The target is a response regulator receiver protein from Ignavibacteria.

Target sequence: MTTFFDNKVRILVIDDSDIIRNVIKNFLSEYNIEVVMSSDGLEGIQKAIEYKPKLIFLDIMMPNLDGLRMLKVIKVLDDLKDIPVIVISGHTDKKNVLEAVKSGAINVISKPLSKSILIKSIKEALGNDFFANLRNQKLLSNEEKKK

Starting minibinder: SYMPQIIEYLRFAIRAAKEIKRYERKIAEGDDTPEVRRRLRRYMREFRRAMGVVKVLVQLDNEEMEEEERRRGGGQ

The two are predicted to dock like this:
């Protein structure tokens, strides 16, 4: 067992809205999840390389490297292509949704986000038991103290 | 389009990032020598340089797309 494997689960949020990034962080705050945040596509790519997140939330309307170009870049790069990408859109135009899925997004969700939509989308990407393992680690520790 | 060059330099950045992780692991496992730290710093510089090139290429790609739109839709 390596001591430097930190067991941290990282989710990357790439969106130019402070509100959206903070909403996602707050919705996930009860879980042992590190939310990595980026406000632009190029910074987002750099953080994906650096942190190797389990999942990426990606806004398709961002400055510098727009979300569709970023998605295509992520899916061409061997080290990043297997990271599931969920696209967030303020307007789910059928053309943009179709293009996102053709470019490799596993799902497209609409703003405004709710906690239930966010949690559902993560379970679809990472498995229905994803949160149980993270909550169960904290819950088991608390139960052991009570017992 | 500058996308092929953007991807090429991102591949360079990823290779540097893998070396950074390898040398960070060596230090964590006790192989912490001046040579290991010098190689770590070298790959960190290579990573930063590659990402700097990507930044310039993205800017050039954006400018090219904006110029093409002006020529097609608004410029003549």
């Amino acid at each position: 067992m390596t001591t430097f494997f930190d067991n941290k689960v990282r989710i990357l949020v790439i969106d130019d809205s402070d509100i959206i990034r903070n909403v996602i962080k707050n919705f996930l705050s009860e879980y042992n999840i590190e939310v990595v945040m980026s406000s632009d596509g190029l910074e987002g790519i750099q953080k994906a390389i650096e942190y190797k997140p389990k999942l990426i939330f990606l806004d398709i309307m961002m400055p510098n490297l727009d979300g569709l170009r970023m998605l295509k870049v992520i899916k061409v790069l061997d080290d990043l292509k297997d990271i599931p990408v969920i696209v967030i859109s303020g307007h789910t135009d059928k053309k943009n949704v179709l293009e996102a899925v053709k470019s490799g997004a596993i799902n497209v969700i609409s703003k405004p986000l709710s906690k239930s939509i966010l949690i559902k989308s993560i379970k679809e990407a990472l498995g229905n038991d994803f949160f149980a393992n993270l909550r169960n680690q904290k819950l088991l520790s608390n139960e052991e103290k009570k017992k | 389009s500058y996308m092929p060059q953007i991807i090429e330099y991102l591949r360079f950045a990823i290779r540097a990032a893998k070396e950074i992780k390898r040398y960070e692991r060596k230090i964590a496992e006790g192989d912490d020598t001046p040579e290991v730290r010098r190689r770590l710093r070298r790959y960190m510089r290579e990573f930063r340089r590659a990402m700097g090139v990507v930044k310039v290429l993205v800017q050039l790609d954006n400018e090219e797309m904006e110029e093409e739109e002006r020529r097609r839709g608004g410029g003549q």

All structures and binding effects described here are computed predictions, not experimental measurements.

## Candidate 1

The swaps are K21R in binder helix 1, and V53T and E63A in helix 2. K21 only grazes target E50 and K52, and the other two make no steady contact. Predicted affinity is higher, and this candidate becomes the parent. R21 hydrogen-bonds to the backbone of target I49 and lies against K52 despite their like charges. Arginine's reach and extra hydrogen-bond donors probably help, though no swap is tested alone.

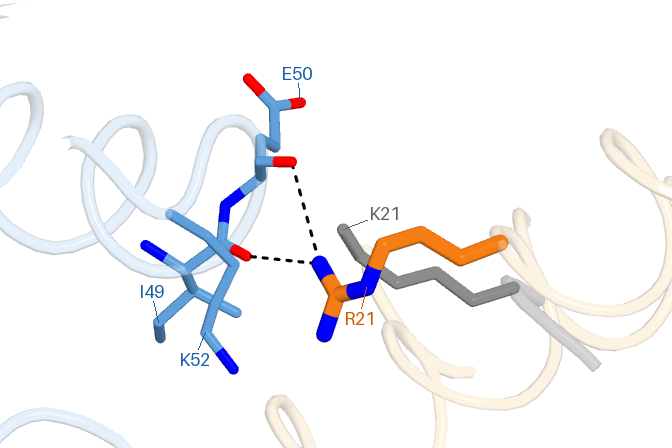
K21R beside target I49, E50 and K52, with the old side chain gray, the new one orange and the target blue. The close-ups each come from a single predicted structure, whose polar contacts are dashed; the text follows the consensus of the predictions, so the two can differ.

## Candidate 2

R15A and K18N both sit in helix 1, where R15 has no steady partner and K18 forms a salt bridge with target D79. The pair is predicted to be beneficial and joins the parent. N18 hydrogen-bonds to D79, while binder A17 and I20 settle against target F4 and R21 bonds to its backbone. The gain may come from this added grip on F4.

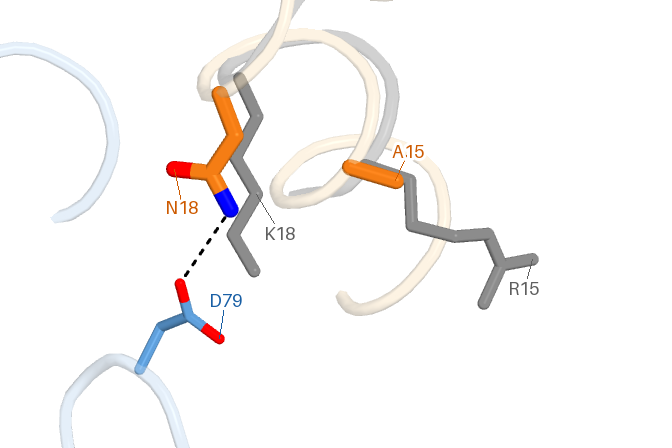
K18N and R15A, shown with target D79.

## Candidate 3

L10D, R21Y and F47L span both helices. L10 touches target I45 and L77, R21 bonds to the target backbone at F4, I49 and E50, and F47 meets target F4, Q46 and I49. Predicted affinity is far lower, so the parent stands. The complex cannot be modelled reliably, leaving the new contacts unknown. Placing a charged aspartate against hydrophobic residues is one plausible cost.

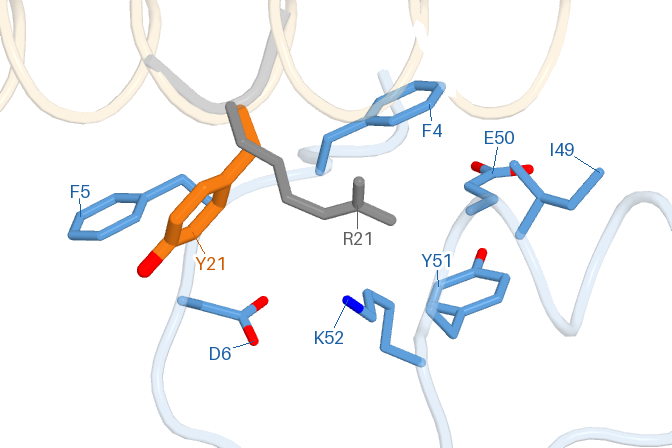
R21Y laid onto the parent's pose, near target F4, I49, E50 and K52.

## Candidate 4

L10Y enlarges the leucine facing target I45 and L77. Farther along helix 1, E24L replaces a glutamate that touches target T3 and F4 and bonds to the backbone of F4 and F5. The swaps are predicted to be deleterious and are dropped. Y10 adds target V73, and L24 rests on target M1 and F5. Leucine's side chain cannot hydrogen-bond, which may outweigh the added packing.

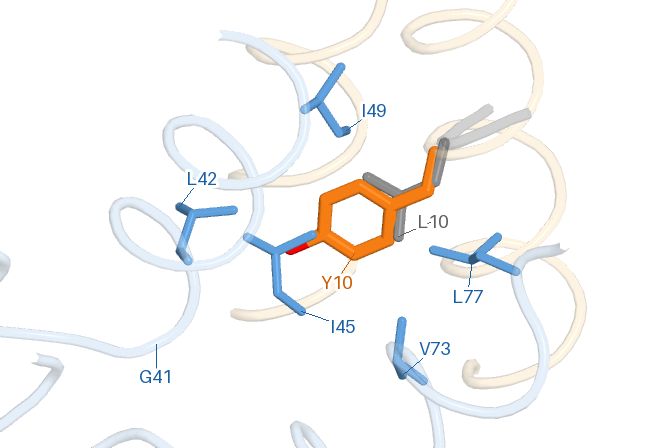
L10Y among target I45, V73 and L77.

## Candidate 5

This candidate combines A13V, R21E and D61S. A13 brushes target I49, R21 holds the target backbone, and D61 in helix 2 pairs with target R69. With much lower predicted affinity, it is set aside. V13 meets I49, S61 hydrogen-bonds to R69, and E21 forms a salt bridge with target K52. That charge match apparently cannot repay the loss of R21's backbone bonds and D61's salt bridge.

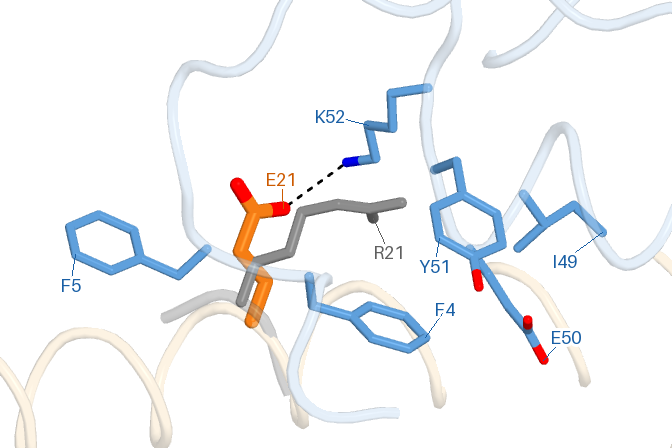
R21E with target F4, I49, E50 and K52.

## Candidate 6

N18K restores lysine where asparagine bonds to target D79, and M51R replaces a helix 2 methionine lying against target Q46. The combination is predicted to be strongly deleterious and is not kept. K18 regains its salt bridge and R51 hydrogen-bonds to Q46, but binder A17 and F47 leave target F4, and E24 loses its bond to target F5. These indirect losses probably exceed the polar gains.

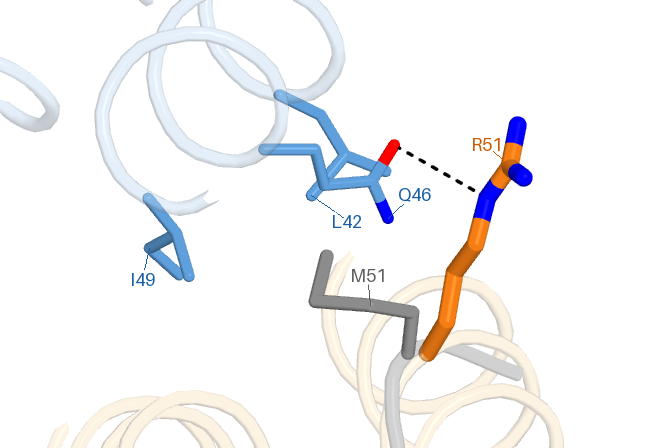
M51R beside target L42, Q46 and I49.

## Candidate 7

I14M, I20K and E24I run along helix 1. I14 touches target I49, L77 and D79, while I20 and E24 engage target F4. Predicted affinity is lower, leaving the parent in place. M14 keeps the same partners, K20 pairs with target E50, and I24 only skims target M1. Binder A17, R21 and F47 also lose interactions with F4, so a looser hold there is the likely cause.

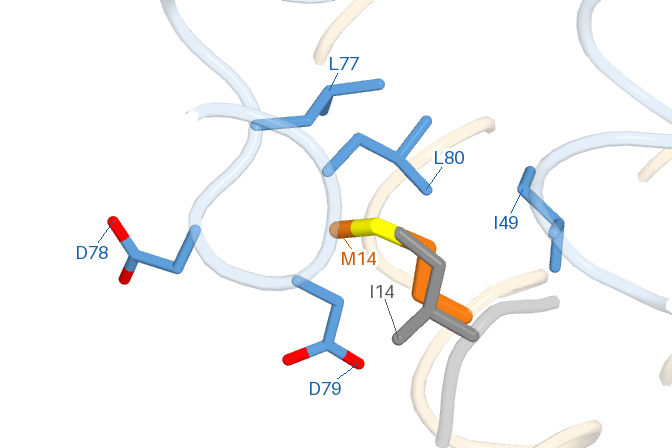
I14M against target I49, L77 and D79.

## Candidate 8

L10I alters the branching of the residue on target I45 and L77, and M51R again replaces the methionine on target Q46. Predicted affinity is far lower, and neither swap is retained. The binder shifts: I10 trades L77 for target V73, R51 just reaches target L42, and binder I14 and N18 leave target D79. M51R is a suspect, having appeared in both this drop and candidate 6, but never alone.

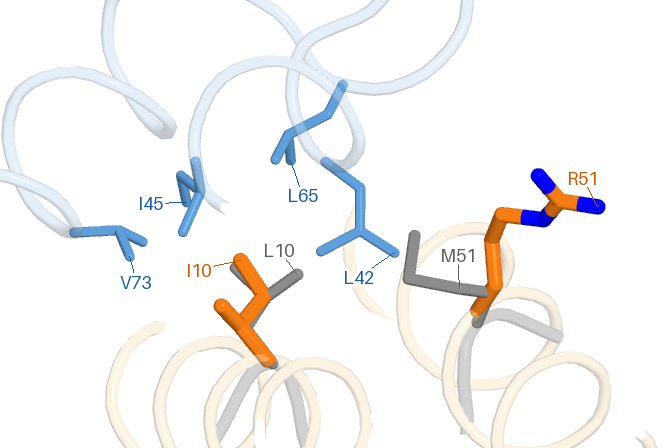
L10I and M51R near target L42, I45, L65 and V73, with the old binder laid onto the new pose.

## Candidate 9

R21L, A28W and F47M replace the backbone-bonding arginine, a helix 1 alanine on target F5, and the ring on target F4, Q46 and I49. The set is predicted to be highly deleterious and is discarded. L21 touches F4 without hydrogen bonds, W28 finds no steady partner, and M47 meets target Q46 and E50. Losing both polar anchoring and aromatic packing probably accounts for this.

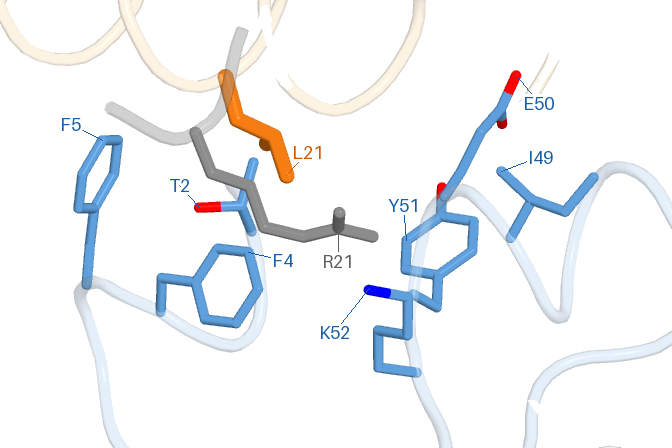
R21L near target F4, I49, E50 and K52.

## Candidate 10

E24D and K55R both preserve charge. E24 bonds to the backbone of target F4 and F5, and K55 in helix 2 leans on target L42. The pair is predicted to be about neutral, and the parent is kept. D24 hydrogen-bonds to target T2 and touches F5, while R55 stays on L42. The shorter acid seems to find comparable bonds in the same N-terminal segment.

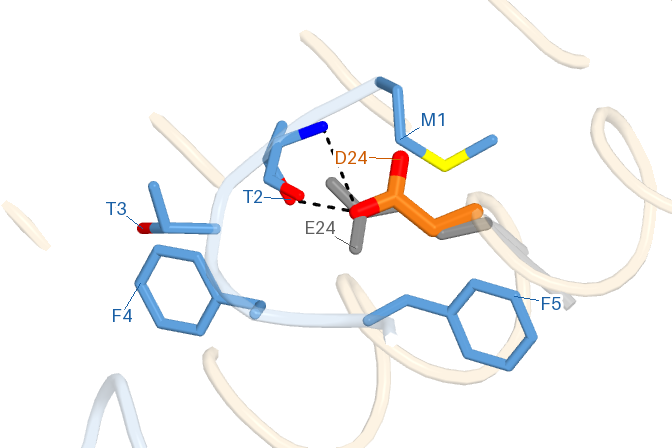
E24D alongside target M1 through F5.

## Candidate 11

L10S and I14R put polar side chains where helix 1 covers target I45, I49 and L77. Lower predicted affinity leaves the parent unchanged. S10 retains only L77, and R14 forms a salt bridge with target D79 but gives up I49 and L77. An ion pair appears to be a poor substitute for covering this hydrophobic patch.

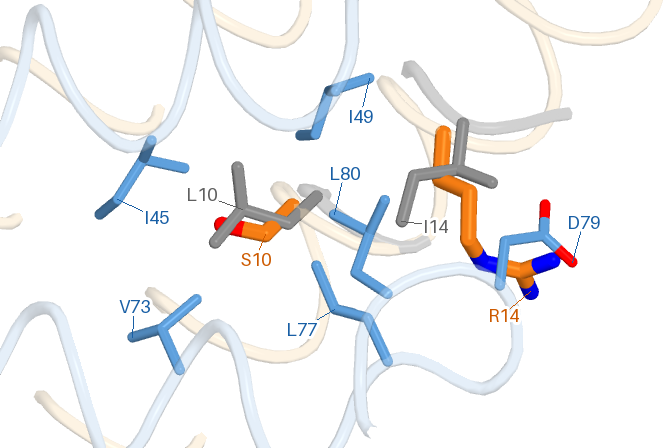
I14R and L10S with target I45, I49, L77 and D79.

## Candidate 12

The swaps are F12K, R21K and D61E. F12 in helix 1 has no steady contact, R21 bonds to the target backbone, and D61 pairs with target R69. Together they are predicted to be deleterious and go no further. K12 remains free and E61 keeps the salt bridge, but K21 loses the backbone bonds while staying near positively charged target K52. This suggests that position 21 depends on arginine's guanidinium group more than on charge alone.

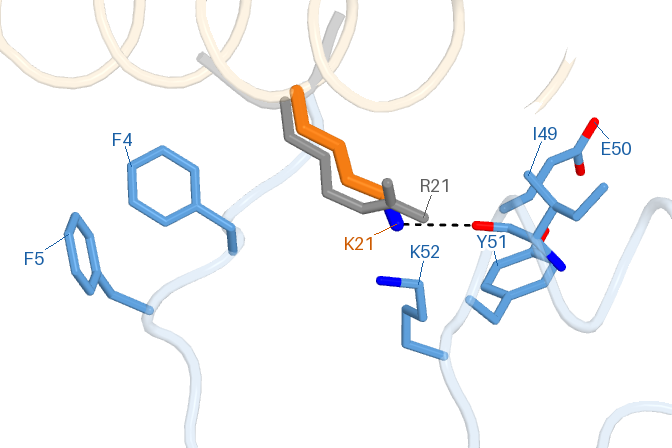
R21K facing target F4, I49, E50 and K52.

## Candidate 13

In helix 1, R11S shortens a residue that grazes target V76 and L77, and I20M replaces the isoleucine on target F4. Predicted affinity is lower than that of the parent, which stays. S11 still brushes L77, but M20 makes no steady contact, and binder A17, R21 and E24 each lose an interaction with F4. The stiffer isoleucine may help seat F4 for its neighbours.

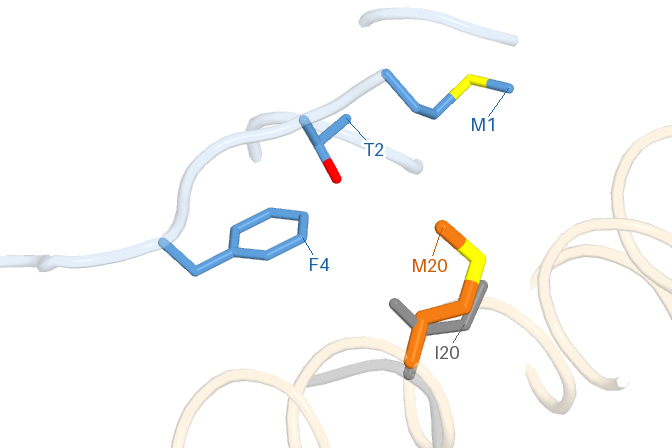
I20M with target M1, T2 and F4.

## Candidate 14

L10W changes the leucine on target I45 and L77, while R25M and A28P change helix 1 residues resting on target F5. This set is predicted to be strongly deleterious and is dropped. W10 additionally reaches target L42, L65 and V73, and M25 and P28 still touch F5, but binder E24 lets go of target F4. Tryptophan may crowd the site, or proline may distort the helix; the contacts do not settle which.

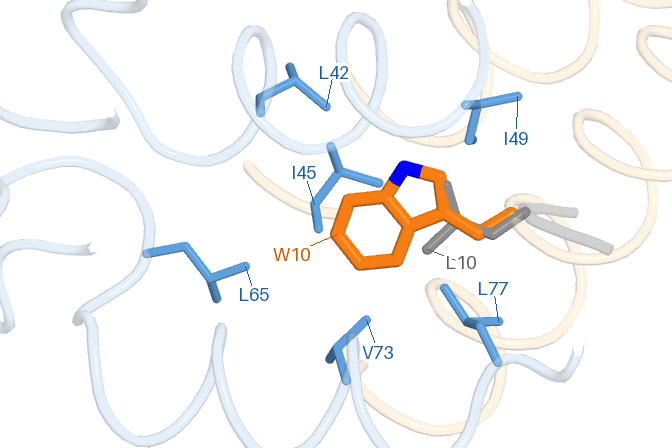
L10W amid target L42, I45, L65, V73 and L77.

## Candidate 15

A17L enlarges the helix 1 alanine on target F4, and V58Y enlarges a helix 2 valine that skims target L42 and L65. Predicted affinity is much lower, so the parent remains. Y58 hydrogen-bonds to target D66 and R69, while L17 meets target M1, I49 and E50 instead of F4. Binder N18 loses target D79, and I20 and R21 lose interactions with F4. The added bulk may displace helix 1.

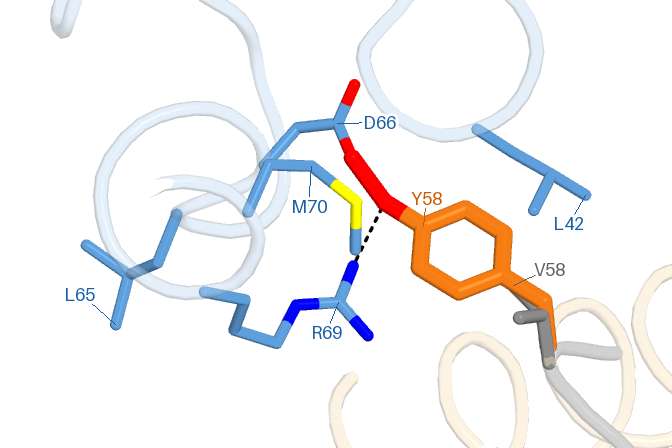
V58Y near target L42, D66, R69 and M70.

## Candidate 16

I7W replaces the helix 1 contact with target V76, and M65I the helix 2 contact with target R69. The pair is predicted to be severely deleterious and is not adopted. W7 lies on target V73 instead, and I65 scarcely reaches R69. Poorer shape matching is possible, but these modest contact changes do not explain so large a drop.

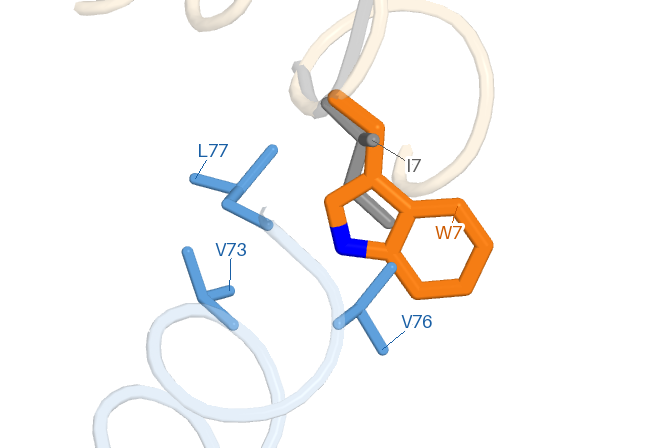
I7W beside target V73, V76 and L77.

## Candidate 17

I20L, E24D and F47L all change residues that touch target F4. Predicted affinity is far lower, and the parent is retained. L20 and D24 still engage F4, but L47 touches only target E50, and binder A17 and R21 lose interactions with F4. Since E24D is tolerated in candidate 10, suspicion falls on the leucines, particularly the one replacing the F47 ring.

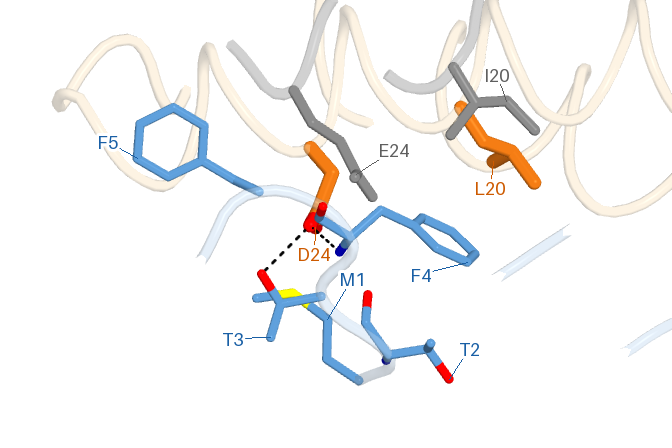
E24D and I20L along target M1 through F5.

## Candidate 18

R11F and E24Y introduce aromatic rings where R11 brushes target V76 and L77 and E24 bonds to the backbone of target F4 and F5. The swaps are predicted to be deleterious and are left out. F11 rests on L77, and Y24 on target M1 and T2. Again, new packing seems unable to replace the hydrogen bonds at position 24.

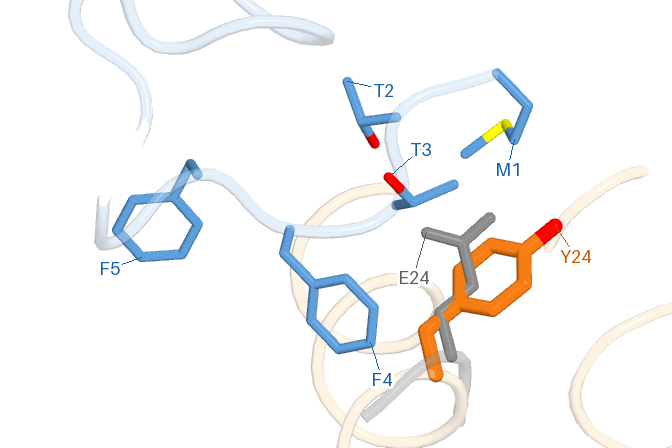
E24Y with target M1, T2, F4 and F5.

## What the target favors

Candidate 2 is the best design, carrying K21R, V53T, E63A, R15A and K18N. Its predicted affinity is far higher than the starting binder's, and its interface is modelled with confidence.

Final sequence: SYMPQIIEYLRFAIAAANEIRRYERKIAEGDDTPEVRRRLRRYMREFRRAMGTVKVLVQLDNAEMEEEERRRGGGQ

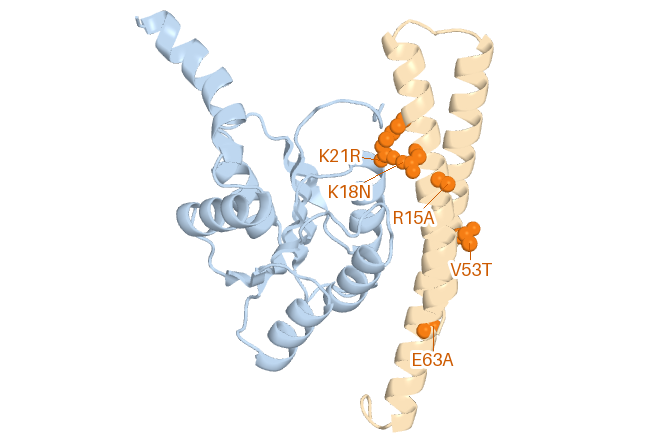
The final complex, with the target pale blue, the binder pale orange and side chains that differ from the start as orange spheres.

Because every candidate combines swaps, preferences at single positions are inferences. The predictions favor a binder that holds the target's N-terminal F4 and F5. On the binder, that means a small A17, a branched I20 and an aromatic F47 around the F4 ring, with arginine at 21 and an acid at 24 bonding to the target backbone. Binder R25 and A28 rest on F5.

The target's hydrophobic patch of I45, I49, V76 and L77 is best matched by the binder's medium-sized aliphatic I7, L10 and I14, with N18 bonding to target D79 at its edge. On helix 2, the favored design keeps M51 on target Q46, lysine or arginine at 55 on target L42, and an acidic D61 and flexible M65 on target R69.

The predictions argue against polar residues at binder positions 10 and 14, extra bulk at 7, 10 and 17, arginine at 51, and loss of the ring at 47 or the backbone bonds at 21 and 24. They also disfavor new salt bridges or broader packing that come at the expense of the hold on target F4.